# Minibinder variants against proteasome subunit beta 1

The target is proteasome subunit beta 1 from Nitrosopumilus maritimus.

Target sequence: TAVGITFDGGVVFASEKRIAFGNFLVSKTTKKTFPITPKVGATCAGLVADMQILSLQIAALAKIRKMELKRDVPPNTVAKMMSNMMYERRYFPLLTQVIVGGVVDKPIMYTLDPLGSVLPDEYAAVGTGAEMALGVLDPQFKPNMTKDEAIDLAKRAVRAASLRDSASGDGVDVLVITKDGTEEFTEEIK

Starting binder sequence: QTKEEVIQEVIDILIRAIMENYPEEEITRRFNQELDEFLRHFGGSEELLEGARRYGRRRLPEFLAQ

Backbone model:
Amino acid sequence: TAVGITFDGGVVFASEKRIAFGNFLVSKTTKKTFPITPKVGATCAGLVADMQILSLQIAALAKIRKMELKRDVPPNTVAKMMSNMMYERRYFPLLTQVIVGGVVDKPIMYTLDPLGSVLPDEYAAVGTGAEMALGVLDPQFKPNMTKDEAIDLAKRAVRAASLRDSASGDGVDVLVITKDGTEEFTEEIK
Amino acid sequence: QTKEEVIQEVIDILIRAIMENYPEEEITRRFNQELDEFLRHFGGSEELLEGARRYGRRRLPEFLAQ
């Protein structure tokens, strides 16, 4: 389960750390948040290996685009790059849902489905626990939240999903993006 | 840092990621597939793209030999 939230000055992504196949726990330490540029990041739910490769490829394309344009690549351009690459695999699609966003001028975020459809959102949840996470997000999201409020909400939403979804758990990774750059940290859940 | 250097860093990182995530018998096929897809989205000259392909063909065996 992964979530994304826009706040006053940036975006925050949070995800749990579990990979499970049915009742078998494959990993308890999987990173599902991905910095792309200093101003744009992503999180995902589903098959993380495909997303790890995609995120590295997109980070490189964005770096090259920044060198060509001599300015920060906006989040909508990164989302379009991801969309194009995901769509090229439409006959054997990446089994992952993606939340991508960042801040160059203002905080912007998008949700991408496995076929690369791009939908703007102020907050979102993806994965098997998304409904549980949205149950926390829907009543508590506000457009002008502070950074600390958004981080707390994102963590609580992922924890709510982890309490009920057997495929979610084992801690929370957090990625925060502001105009000053990125921050990453992890919280453990017992 | 040049475009060529950025592409070479990506190729090295891509090789490592594929080696970590796929069985040994799949690595060459997966790498070639992912490199081809990456280069189709890259807006460089044909000379730069061909140089990237040569670099990948050289580097993959070097990683596999380790």

All structures and binding effects described here are predictions, not measurements.

## Near the target's L61 to E68 stretch

Trial 1 makes K3D in helix 1 of the starting binder and is predicted to diminish binding. Neither version can be placed reliably on the target, so contacts cannot explain the difference. The starting sequence remains the best design so far.

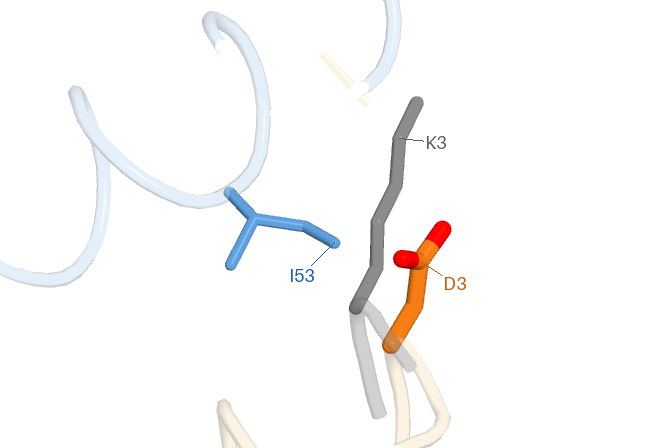
K3D with the old binder laid onto the new pose, showing the old side chain in gray, the new one in orange and target I53 in blue. Here and below, any dashes link polar atoms that lie close in one sampled model; the description keeps to bonds found in a majority of the models.

Trial 2, F42L in helix 2, is predicted to stabilize the complex greatly. The binder now has a well-defined placement, with L42 resting against target L61 and I64. A flexible aliphatic side chain may fit this hydrophobic patch better than a rigid ring, although there is no dependable model of F42 for comparison. F42L is carried forward.

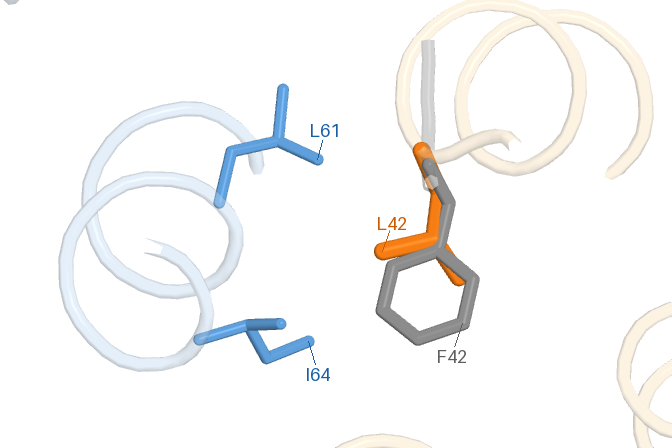
F42L on the binder, shown with target L61 and I64.

Trial 3 introduces V6E, and predicted binding is reduced. Binder V6 lies against target K63, I64 and M67. Glutamate forms a salt bridge with K63 and still reaches M67, but loses I64. Binder I7 also leaves target I64 and binder L14 leaves target Q57, while binder I18 gains target I53. The new charge pair apparently cannot make up for disturbing a hydrophobic cluster, and V6 stays.

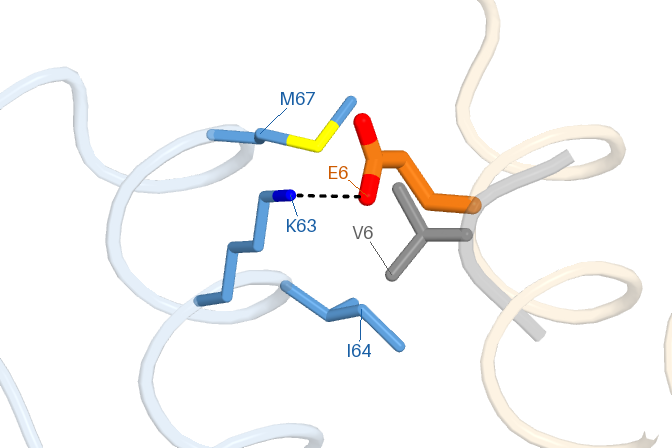
V6E on the binder, shown with target K63, I64 and M67.

Trial 4, K3Y, is predicted to be strongly deleterious. Binder K3 runs along target I64 and E68 and forms a salt bridge with the latter. Tyrosine touches target M67 and E68 but has no charge to offer. Binder H41 gains target L61, while binder I7, L14 and Y22 lose contacts. Lysine probably suits the site because it combines a nonpolar stem with a positive tip, and it is retained.

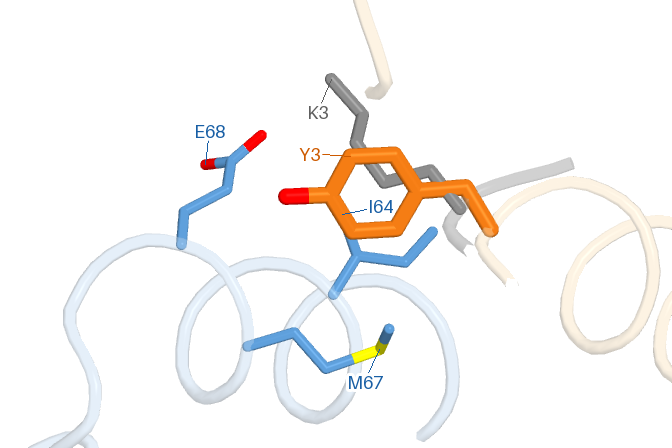
K3Y on the binder, shown with target I64, M67 and E68.

## Helix 1 along the target's D50 to A60 stretch

Trial 5 combines L14N/Y22N and is predicted to destabilize the complex. Binder L14 leans on target Q57, whereas N14 only grazes I53 and Q57. Binder Y22, in the loop, hydrogen bonds to target D50 and covers I53, whereas N22 finds no lasting partner. Both asparagines seem to leave target surface uncovered, but their separate costs are unknown. Neither mutation is kept.

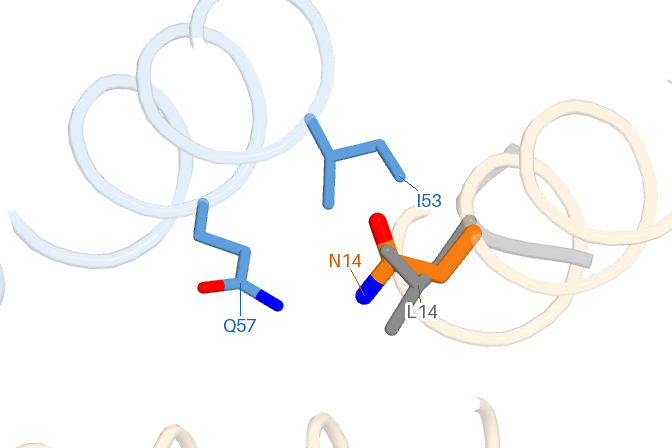
L14N on the binder, shown with target I53 and Q57.

Trial 6, A17V, is predicted to boost binding. Alanine scarcely reaches target I53 and L56, while valine makes proper contact with I53. Binder L14 also trades target Q57 for I53 and L56, and binder Y22 loses its hydrogen bond to target D50. Fuller coverage of these nonpolar side chains plausibly outweighs that loss. A17V joins the best design so far.

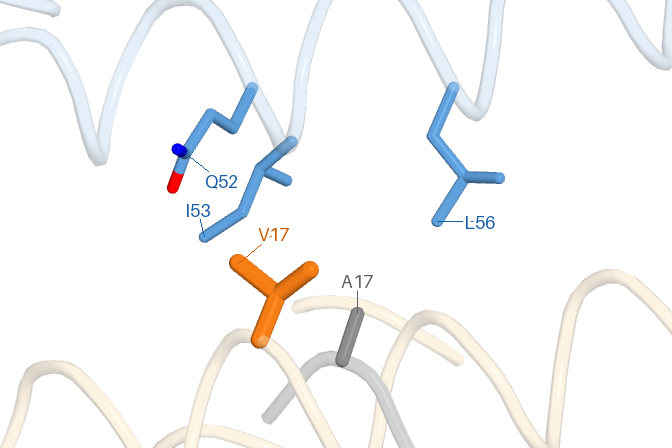
A17V on the binder, shown with target Q52, I53 and L56.

Trial 7 makes V10L, which is predicted to be beneficial. Both side chains sit against target L56 and A60, so the visible gains lie elsewhere: binder V6 reaches target A60, and binder H41 and L42 form backbone hydrogen bonds with target R65. The longer leucine may fill its site more completely and adjust how both helices are seated. V10L is carried forward.

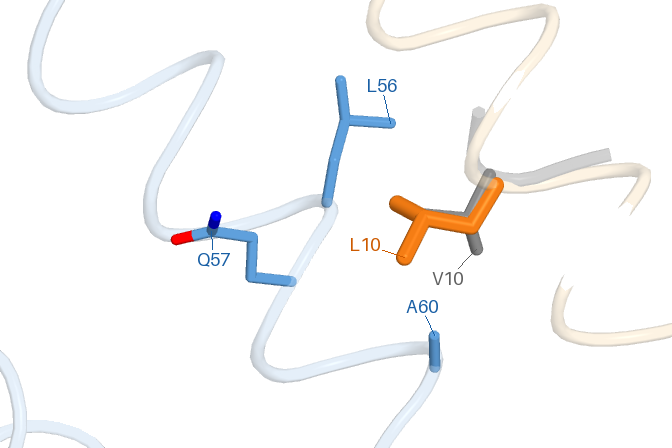
V10L on the binder, shown with target L56, Q57 and A60.

## Helix 2 and the target's E88 and R89

Trial 8, E37D/F38I, is predicted to be very harmful. Binder E37 forms a salt bridge with target R89 but sits near the like charge of E88. Aspartate keeps the bridge without that close approach. Binder F38 spans target Q57, A60 and L61, while isoleucine misses A60. The backbone hydrogen bonds to target R65 disappear, and binder R30 comes near the similarly charged target R89. Losing the broad ring may unseat helix 2, though the pair does not isolate either mutation. Both are dropped.

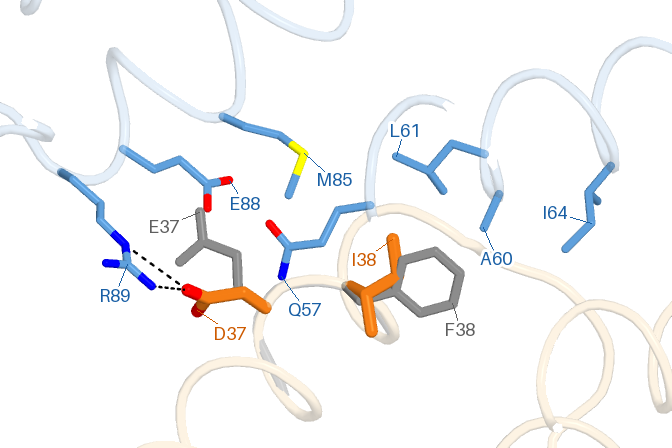
E37D/F38I on the binder, shown with target Q57, A60, L61, I64, M85, E88 and R89.

Trial 9 pairs I13N/E37I, and predicted binding is improved. Binder position 13 touches target L56 before and after. Binder I37 gives up the salt bridge and lies against target E88 and R89, whose side chains have nonpolar stems. Elsewhere, binder V6 gains target M67, binder V17 gains target Q52, and binder Y22 recovers its hydrogen bond to target D50. Replacing repulsion with close packing is a plausible reason, but I13N may contribute too. Both mutations enter the best design so far.

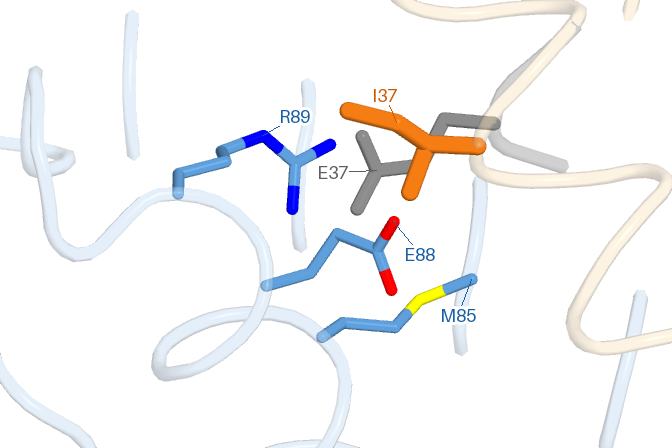
E37I on the binder, shown with target M85, E88 and R89.

## The binder's N-terminal edge

Trial 10, Q1N, is predicted to be neutral. Binder Q1 hydrogen bonds to target K63, while the shorter asparagine only brushes K63 and M67. A bond at a chain end, where motion and water compete with it, is probably worth little. Q1 stays.

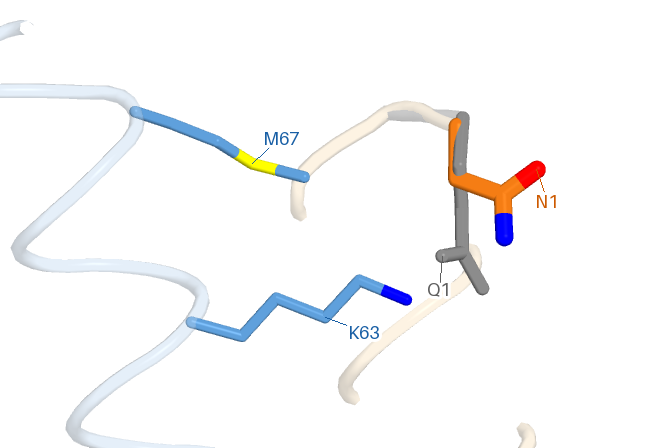
Q1N on the binder, shown with target K63 and M67.

Trial 11 makes I7V and leaves predicted binding essentially unchanged. Binder I7 rests on target I64, which valine hardly reaches. The backbone hydrogen bonds to target R65 are lost, and binder N21 gains a hydrogen bond to target Q52. Either these changes offset one another or the lost contacts matter little individually. The mutation is not adopted.

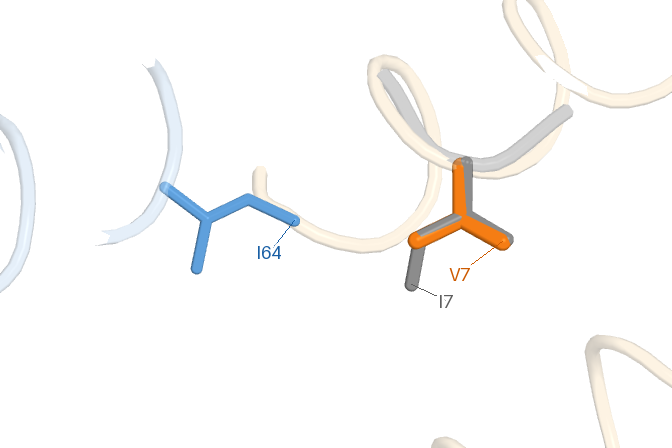
I7V on the binder, shown with target I64.

## Both helices along the target's I53 to M67 stretch

Trial 12, E34N, is predicted to be harmless, with no real gain. Binder E34 touches target I53, makes backbone and side-chain hydrogen bonds with Q57, and forms a salt bridge with R89. Asparagine keeps the backbone bond and hydrogen bonds to R89. Binder Y22 and R30 let go of target D50, while binder N21 bonds to target Q52. A neutral polar group seems sufficient here if it still links Q57 and R89. E34 is retained.

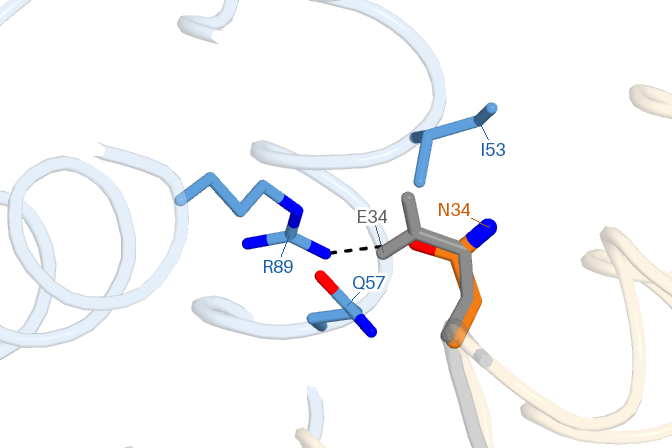
E34N on the binder, shown with target I53, Q57 and R89.

Trial 13 introduces L42M, which is predicted to be neutral. Methionine preserves leucine's contacts with target L61 and I64 and the backbone hydrogen bond to R65. This fits a site that prefers adaptable, nonaromatic hydrophobic side chains to the original phenylalanine. The best design so far keeps L42.

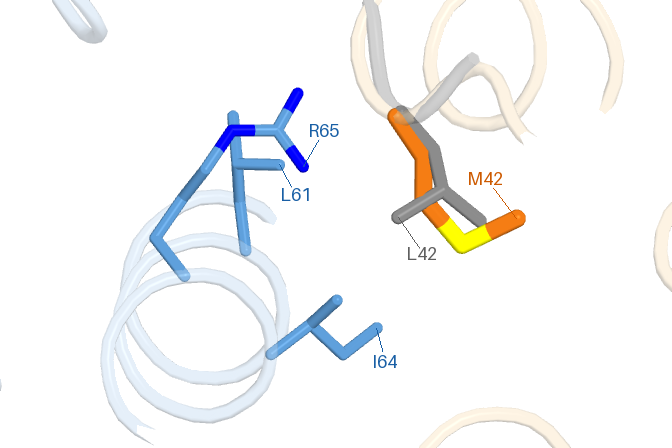
L42M on the binder, shown with target L61, I64 and R65.

Trial 14, L14W/E34Q, is predicted to diminish binding. Tryptophan keeps leucine's contact with target I53 and adds Q57, but binder Q34 has only glancing contact with I53, Q57 and R89. Binder R30 loses its salt bridge to target D50 and binder V6 loses target M67, although binder Y22 gains target A49. The lost polar network at position 34 is a likely cost, whether glutamine fits poorly or the bulky tryptophan displaces it. Neither mutation is kept.

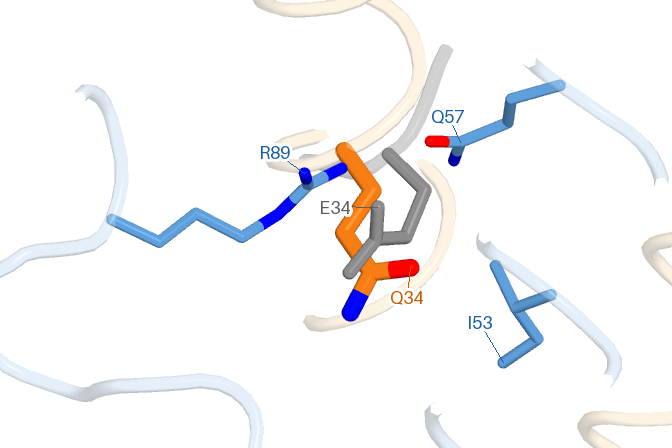
E34Q on the binder, shown with target I53, Q57 and R89.

Trial 15 combines V6T/F38M and is predicted to be deleterious. Threonine retains target A60, K63 and I64 but loses M67, while methionine meets the same target residues as phenylalanine. Binder I37 gains target M85, and the backbone bonds to target R65 vanish. Those bonds were also lost in the neutral trial 11, so added polarity at position 6 or the missing ring at 38 seems a likelier cause. Both mutations are set aside.

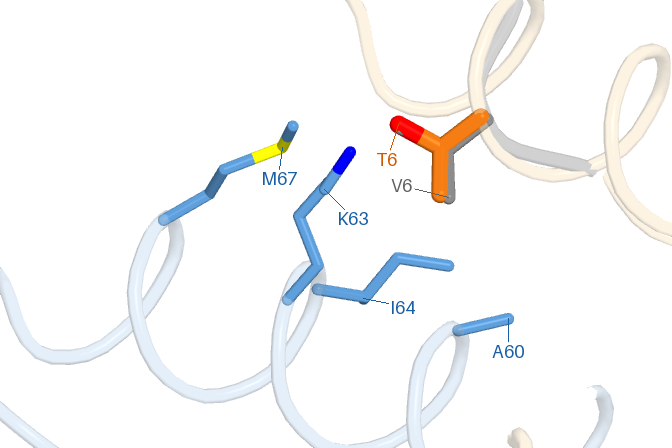
V6T on the binder, shown with target A60, K63 and I64.

Trial 16 makes F38Y, and predicted binding is about the same. Tyrosine keeps the ring against target Q57, A60 and L61 and adds a hydrogen bond to the L61 backbone. That bond may only repay the cost of taking the hydroxyl out of water. F38 stays.

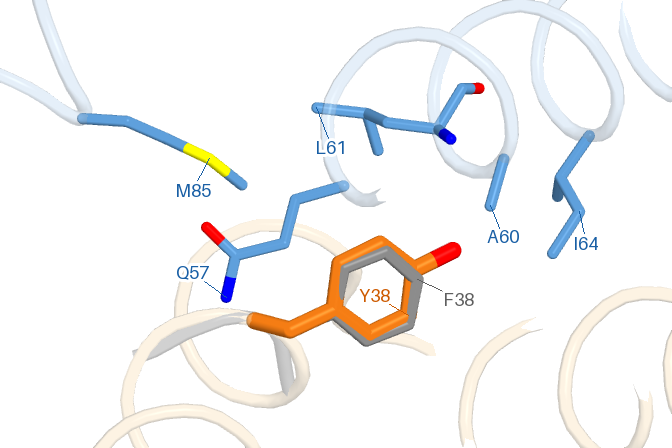
F38Y on the binder, shown with target Q57, A60, L61, I64 and M85.

Trial 17, F38Q, is predicted to destabilize the complex. Glutamine keeps target Q57 and hydrogen bonds to the I53 backbone, but gives up A60 and L61. Binder V6, I7 and L10 also lose contacts, despite gains that include a salt bridge from binder E9 to target K63. As a single mutation, this is the clearest sign that position 38 benefits from a broad hydrophobic face. It is not carried forward.

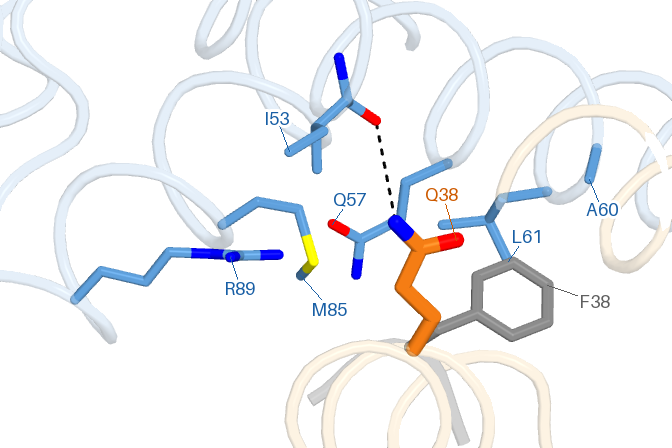
F38Q on the binder, shown with target I53, Q57, A60, L61, M85 and R89.

## The interface as a whole

The best design overall is the one from trial 9. It carries V10L/I13N/A17V/E37I/F42L, and its predicted binding is greatly improved over the start, with a confidently modelled interface.

Final binder sequence: QTKEEVIQELIDNLIRVIMENYPEEEITRRFNQELDIFLRHLGGSEELLEGARRYGRRRLPEFLAQ

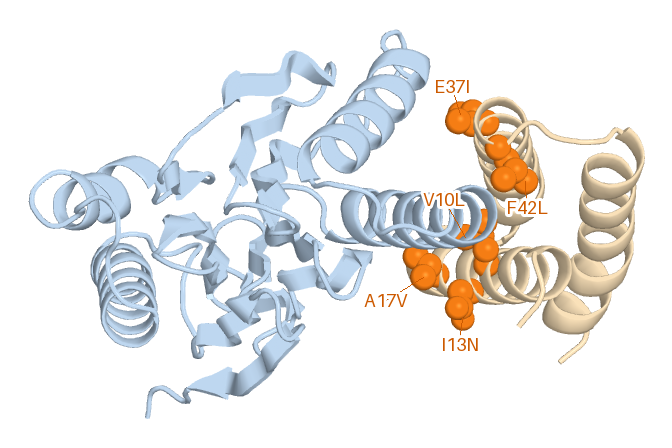
The whole final complex, with the target in pale blue, the binder in pale orange and side chains that differ from the start as orange spheres.

The predictions favor a binder that covers the target's nonpolar stripe of I53, L56, A60, L61, I64 and M67. On binder helix 1, that means valine at 6, leucine at 10 and valine at 17, with lysine at 3 pairing with target E68. Leucine at 14 probably helps, though it was changed only in paired mutations.

On binder helix 2, the models favor leucine or methionine at 42 and phenylalanine or tyrosine at 38. Position 34 accepts glutamate or asparagine, both of which link target Q57 and R89. Isoleucine at 37 appears to suit target E88 and R89, although it was tested only alongside I13N. Binder positions 1 and 7 tolerate slightly shorter side chains.

The predictions argue against phenylalanine at 42, aspartate or tyrosine at 3, and giving up the ring at 38. They also disfavor trading hydrophobic coverage for a polar contact: V6E adds a salt bridge and F38Q a hydrogen bond, yet both are predicted to diminish binding.